User: How does a small protein hold on to a surface where greasy side chains, polar loops and exposed backbone lie side by side? The target is L-dopachrome isomerase from Rodentibacter genomosp. 2, and the binder has 63 residues.

Target: MAFISVKTTAPMTAEVETLLKKQIGQAMSLIGQSEAYLMLILEGNQSLYLRGEKQPAALINANIFGNPQHFGYTDFAQRLTQIMNEILNIPPQNSYIQFNDIQSWAVAGNLIE

Starting binder: MRRPSKYVRFAELEVRLAGNDLEVVRDTYEALLLRANNDGFGYTEEEKRDIRELAEELRRRLQ

Predicted structure:
């Protein structure tokens, strides 16, 4: 199970959203997860300042349940950065990813911890 | 650890909730195989056995 939030300065058109959803979903296998277990939020046109300047940038929060050894995180980070660059024109040095290991998760009212 | 991995417990719940959604069952089966066949996840041999048992159950549903 994963909750991924993408916040970016880039515009979020329907076409861009479709490409992002598709490619991020496909990338989930790199960390031993499935798109069926992904909740993805895409937020464009954000007032985002990096190093004190408003510039093209992306912040990704990846909340991952069930991968405490971080299998595939290096490859996943590289792939997500590539997606931000190719689809959103974000320079790789301006993409930041936070990985959070989730200890407890509730699904349909059922606690899993 | 003294109990099955959290991912196995999560996978069992998600498959139960999915009912007859074979896409979820197939995706779960493939994720379980990846985990069982890859030492990078840090599972013990006992945990890998539990993962493979669930994967086999799901494989039968996909026939």
């Amino acid at each position: 199970m994963a909750f991924i939030s993408v916040k970016t300065t880039a515009p979020m058109t329907a076409e861009v959203e479709t490409l992002l959803k598709k490619q991020i979903g496909q990338a989930m296998s790199l960390i031993g997860q499935s798109e069926a277990y992904l909740m993805l939020i895409l937020e464009g046109n954000q007032s985002l300042y990096l190093r004190g300047e408003k510039q093209p940038a992306a912040l990704i929060n990846a909340n991952i349940f069930g991968n405490p050894q971080h299998f595939g995180y290096t490859d996943f980070a590289q792939r997500l950065t590539q997606i931000m660059n190719e689809i959103l024109n974000i320079p790789p040095q301006n993409s930041y990813i936070q990985f959070n290991d989730i200890q407890s998760w509730a699904v349909a009212g059922n606690l899993i911890e | 650890m003294r109990r099955p991995s959290k991912y196995v417990r999560f996978a069992e719940l998600e498959v139960r909730l999915a009912g007859n959604d074979l896409e979820v069952v197939r995706d779960t089966y493939e994720a379980l195989l990846l985990r069982a066949n890859n030492d990078g996840f840090g599972y013990t041999e006992e945990e890998k056995r539990d993962i493979r048992e669930l994967a086999e159950e799901l494989r039968r549903r996909l026939q």

Expert: It has to cover the greasy parts while giving any buried polar group a partner. All structures and binding effects here are computed, not measured, and may be mistaken.

User: What does the first binder mutation, Asp27Ser, do?

Expert: It ranks about level with the start, which stays the best design so far. Ser27, in helix 2, hydrogen-bonds to target Ser34, but the starting binder has no reliable pose for comparison.

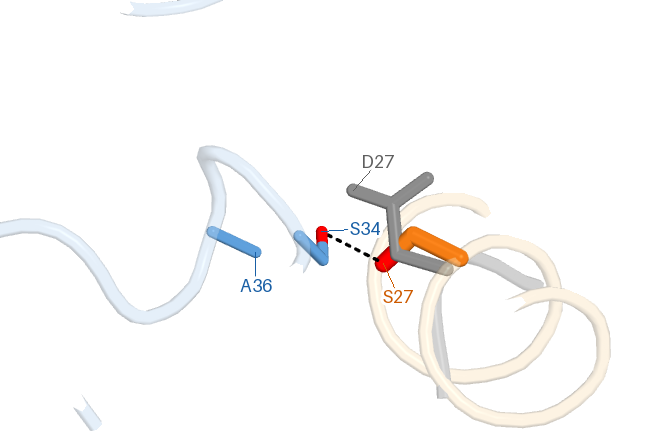
Asp27Ser near target Ser34 and Ala36, with the old side chain gray, the new one orange and target residues blue. Dashes in these pictures mark polar contacts in a single prediction; only those that persist from model to model count as bonds in the text.

User: And Glu47Asp?

Expert: Predicted binding is far stronger, and this becomes the best design so far. Asp47, in helix 3, keeps the charge on a shorter side chain and makes no lasting contact with the target. The contacts do not explain the gain.

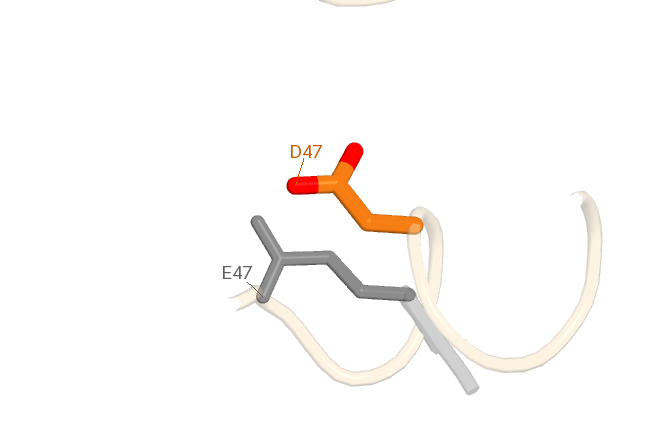
Glu47Asp, with no target residue close enough to draw.

User: What about Arg9Gln, in helix 1?

Expert: The ranking hardly moves, so Arg9 stays. Arginine hydrogen-bonds to the backbone of target Glu113, whereas glutamine only grazes Leu111, Ile112 and Glu113. Both the bond and the charge seem dispensable.

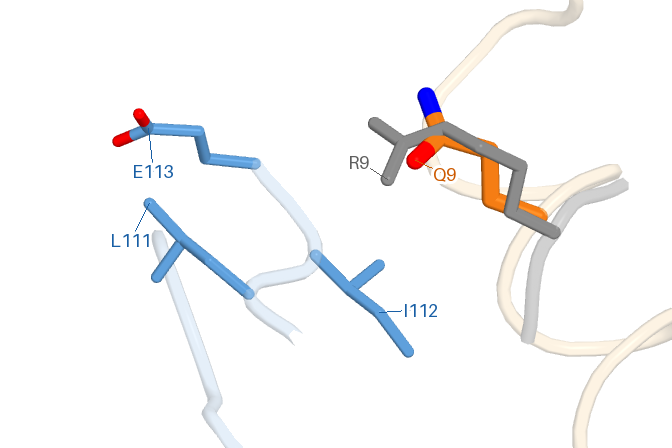
Arg9Gln beside target Leu111, Ile112 and Glu113.

User: And Arg9Thr?

Expert: That ranks far worse, with no reliable pose left. Glutamine also gave up the Glu113 bond, so the likelier cause is threonine's short, branched side chain, which suits a helix poorly.

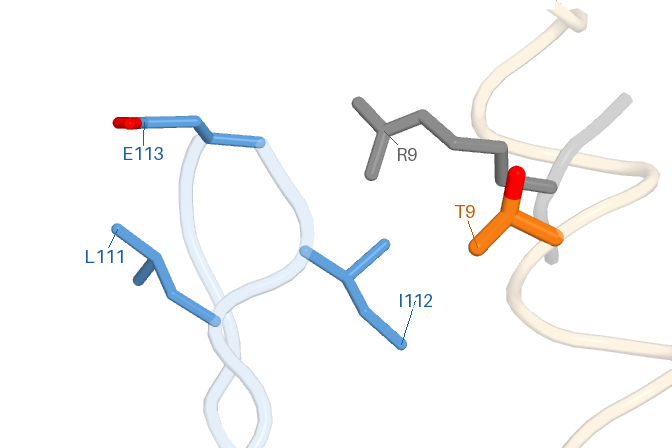
Arg9Thr beside target Leu111, Ile112 and Glu113.

User: How does Arg35Lys fare in helix 2?

Expert: The modelled interface deteriorates. Arginine rests against target Gly32 and hydrogen-bonds to its backbone, while lysine just brushes it. Binder Phe10 gains target Ile112, but binder Leu13 and Ala31 lose Met1 and Gln33. Charge alone apparently cannot replace arginine's reach and flat hydrogen-bonding tip.

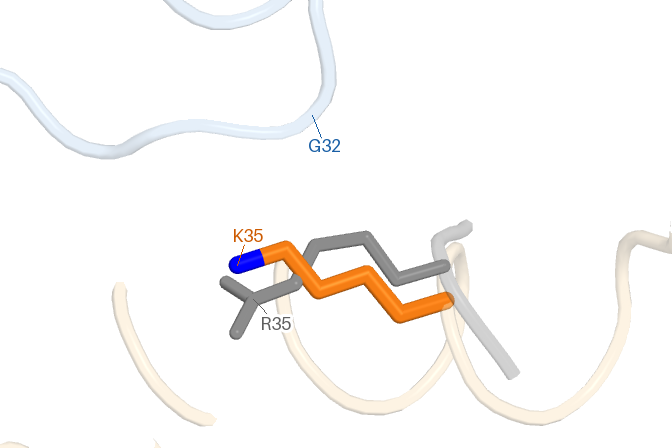
Arg35Lys near target Gly32.

User: Next is Gly40Asn, in the loop after helix 2.

Expert: It is far inferior by the score, and the pose becomes uncertain. Gly40 only skims target Gln69 and Phe71, so its value may lie in letting the loop turn tightly with no side chain in the way.

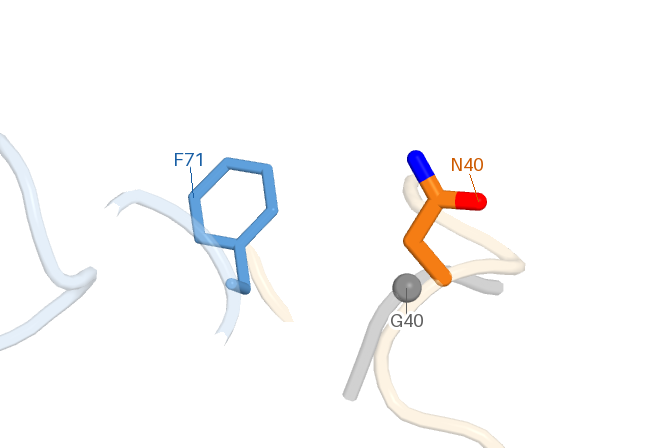
Gly40Asn near target Phe71.

User: What happens with Tyr43Thr, in the same loop?

Expert: Predicted binding is much weaker. Tyrosine hydrogen-bonds to the backbone of target Gly66, and threonine keeps no stable contact, probably being too short. This round cannot separate losing the bond from losing the ring.

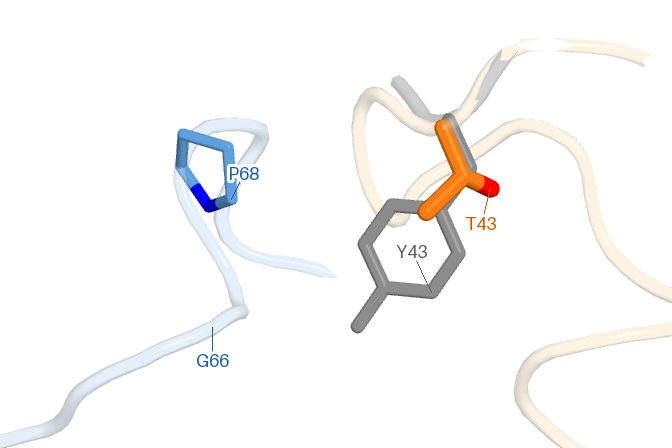
Tyr43Thr near target Gly66 and Pro68.

User: Back in helix 1, what about Arg9Lys?

Expert: It ranks about the same, and Arg9 remains. Lysine loses the backbone bond and only lightly touches target Ile112 and Glu113. Together with glutamine, it suggests that a long, helix-friendly side chain is enough here.

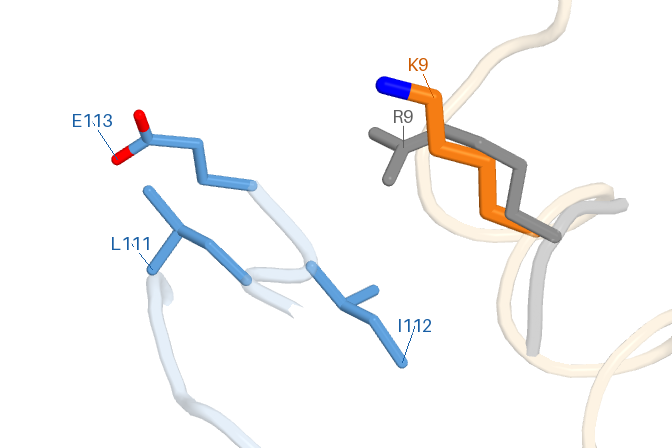
Arg9Lys beside target Leu111, Ile112 and Glu113.

User: And Phe41His, in the loop?

Expert: The modelled interface deteriorates sharply. Phenylalanine lies against target Ile31, Gly32, Asn67 and Phe71. Histidine keeps only the last two, despite adding a hydrogen bond between its backbone and that of Gln69. A smaller, polar ring probably fills this partly greasy spot poorly.

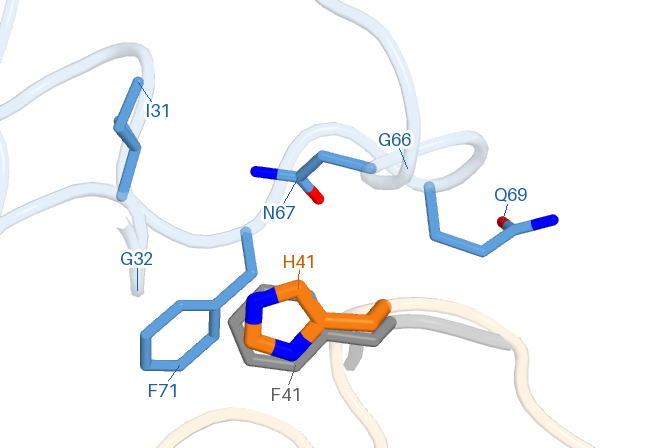
Phe41His among target Ile31, Gly32, Asn67, Gln69 and Phe71.

User: What does Asp27Ser do now that Asp47 is present?

Expert: It ranks better and is carried forward. Aspartate hardly reaches target Ser34, while serine hydrogen-bonds to it, plausibly because a small neutral hydroxyl fits there more easily than a charge. The same bond brought no gain in the first round, so a mutation's worth can depend on the rest of the binder.

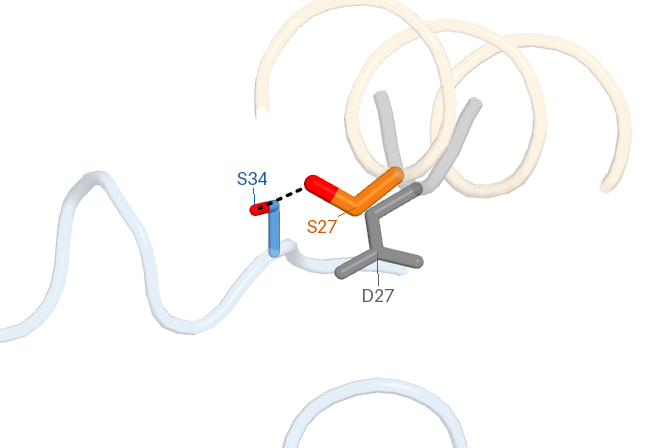
Asp27Ser beside target Ser34.

User: How about Glu14Asn, in helix 1?

Expert: Predicted binding is far weaker. Asparagine still leans on target Tyr37, but the backbone hydrogen bond from position 14 to that residue disappears. Binder Phe10 and Leu13 gain contacts, while Lys6 loses its bond to target Gln103 and Tyr7 leaves Gly66 and Pro68. This suggests that the whole helix shifts.

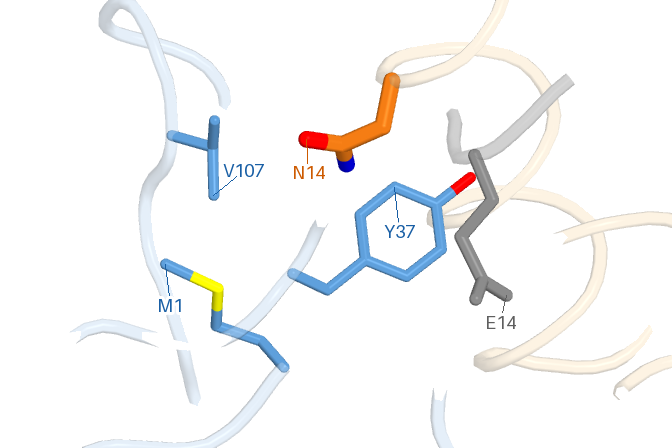
Glu14Asn near target Met1, Tyr37 and Val107.

User: And Phe10Ala, one helical turn away?

Expert: This is superior by the score and becomes the best design so far. Phenylalanine contacts target Met1 and Phe65, whereas alanine contacts Phe65 and Ile112. Binder Leu13 now reaches target Asn110 and Glu14 reaches Met1, although Arg35 stops resting on Gly32. Removing the bulky ring may let helix 1 settle more snugly.

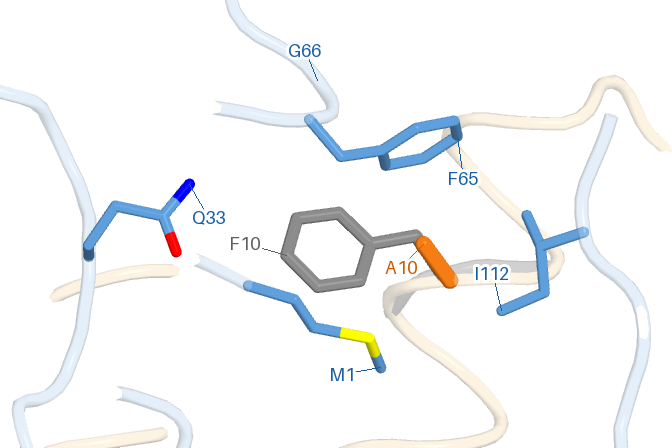
Phe10Ala near target Met1, Phe65 and Ile112.

User: What comes of Lys6Trp, earlier in that helix?

Expert: It ranks much worse. Both side chains lie against target Phe65 and Glu113, but tryptophan merely touches Gln103 where lysine hydrogen-bonds to it. Binder Glu14 also loses target Met1. A flexible amine seems to suit this polar edge beside acidic Glu113 better than a large ring does.

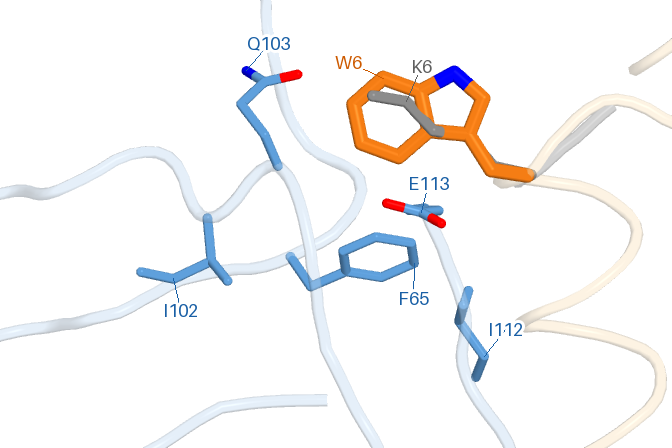
Lys6Trp near target Phe65, Gln103 and Glu113.

User: What about Phe41Met?

Expert: Predicted binding is weaker. Methionine holds target Asn67 and Phe71 but, like histidine, loses Ile31 and Gly32. Being greasy appears insufficient without the breadth of the phenyl ring.

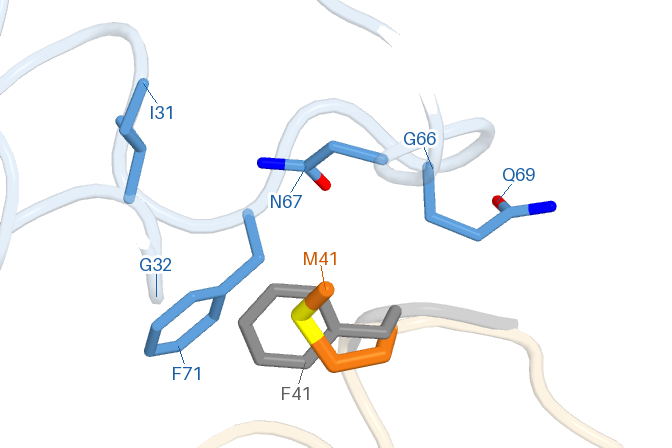
Phe41Met among target Ile31, Gly32, Asn67 and Phe71.

User: And Glu14Arg?

Expert: It is far inferior by the score. Arginine keeps both the packing and the backbone bond with target Tyr37 but loses Met1, while binder Arg35 gains a bond to the backbone of target Gly66. These modest changes do not explain the drop. Since asparagine also fares badly, glutamate's negative charge or particular length may matter.

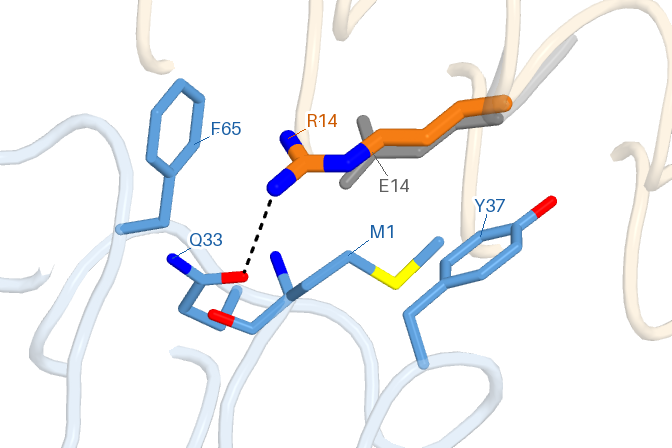
Glu14Arg near target Met1 and Tyr37.

User: How does Phe41Lys compare?

Expert: The modelled interface deteriorates greatly. Lysine gives up all of phenylalanine's packing and only grazes target Gln69, presumably because a charge is costly to bury there. Contacts also rearrange along helix 1, where Ala10 loses target Ile112 and Leu13 loses Asn110, though Leu17 gains Val107.

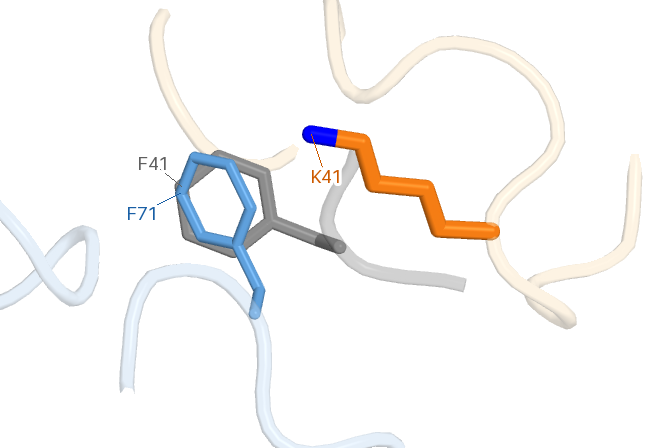
Phe41Lys near target Phe71, with the old binder laid onto the new pose.

User: What about Tyr43Phe?

Expert: Predicted binding is essentially unchanged, so Tyr43 stays. Without the hydroxyl, the bond to target Gly66 is gone, but the ring settles against Gly66 and Pro68. Set beside threonine, this suggests that the ring matters more than the bond.

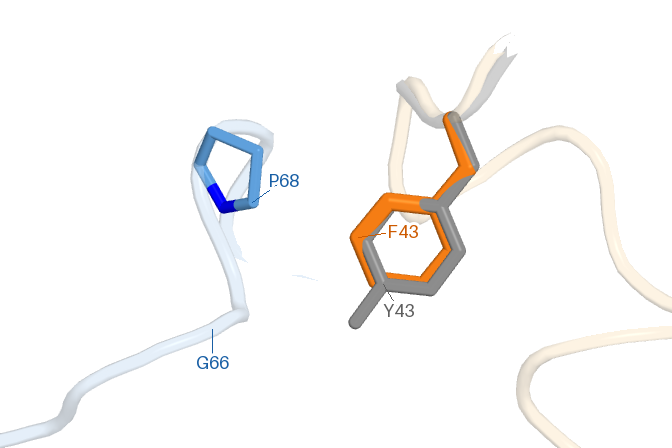
Tyr43Phe near target Gly66 and Pro68.

User: And Ala10Gln?

Expert: The two rank about equally, and Ala10 is retained. Glutamine still touches target Phe65 and adds a hydrogen bond to its backbone, but gives up Ile112. Binder Arg35 regains packing on target Gly32 as Glu14 loses Met1. These trades seem to cancel, so the position apparently has room for a flexible chain.

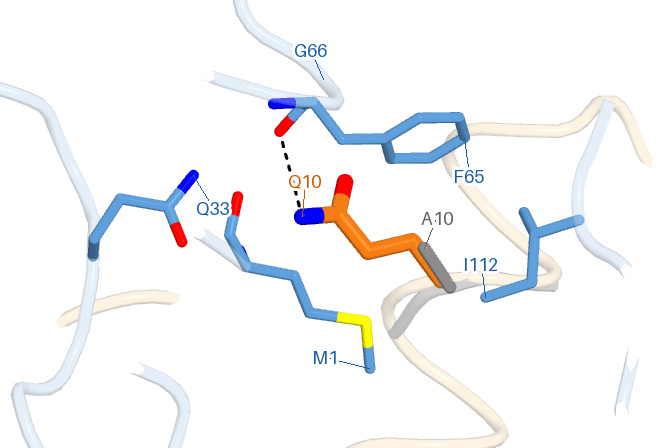
Ala10Gln near target Met1, Phe65 and Ile112.

User: Which design is best overall?

Expert: Phe10Ala + Asp27Ser + Glu47Asp, which ranks far better than the start and has a confidently predicted interface.

Final binder: MRRPSKYVRAAELEVRLAGNDLEVVRSTYEALLLRANNDGFGYTEEDKRDIRELAEELRRRLQ

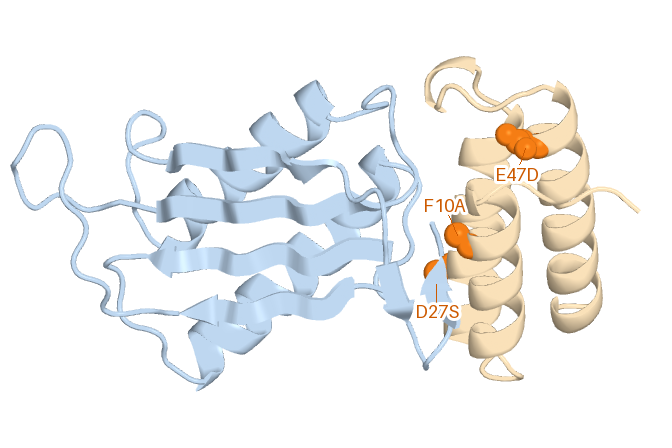
The final complex, with the target pale blue, the binder pale orange and the changed side chains as orange spheres.

User: So what does this target want from a binder?

Expert: In the binder's loop, the predictions favor phenylalanine at 41, spanning target Ile31, Gly32, Asn67 and Phe71, with glycine at 40 and an aromatic ring at 43 by target Gly66.

In helix 1, they favor lysine at 6 for target Gln103, a long unbranched side chain at 9, alanine or glutamine at 10 against Phe65, and glutamate at 14 beside Met1 and Tyr37. Binder Tyr7 and Leu13 also supply packing, though neither is varied.

In helix 2, they favor serine at 27 for target Ser34 and arginine at 35 for the Gly32 backbone. Aspartate at 47 helps for reasons the contacts leave open.

They disfavor bulky rings at 6 and 10, threonine at 9 or 43, asparagine at 14 or 40, arginine at 14, lysine at 35, and polar or flexible replacements for Phe41.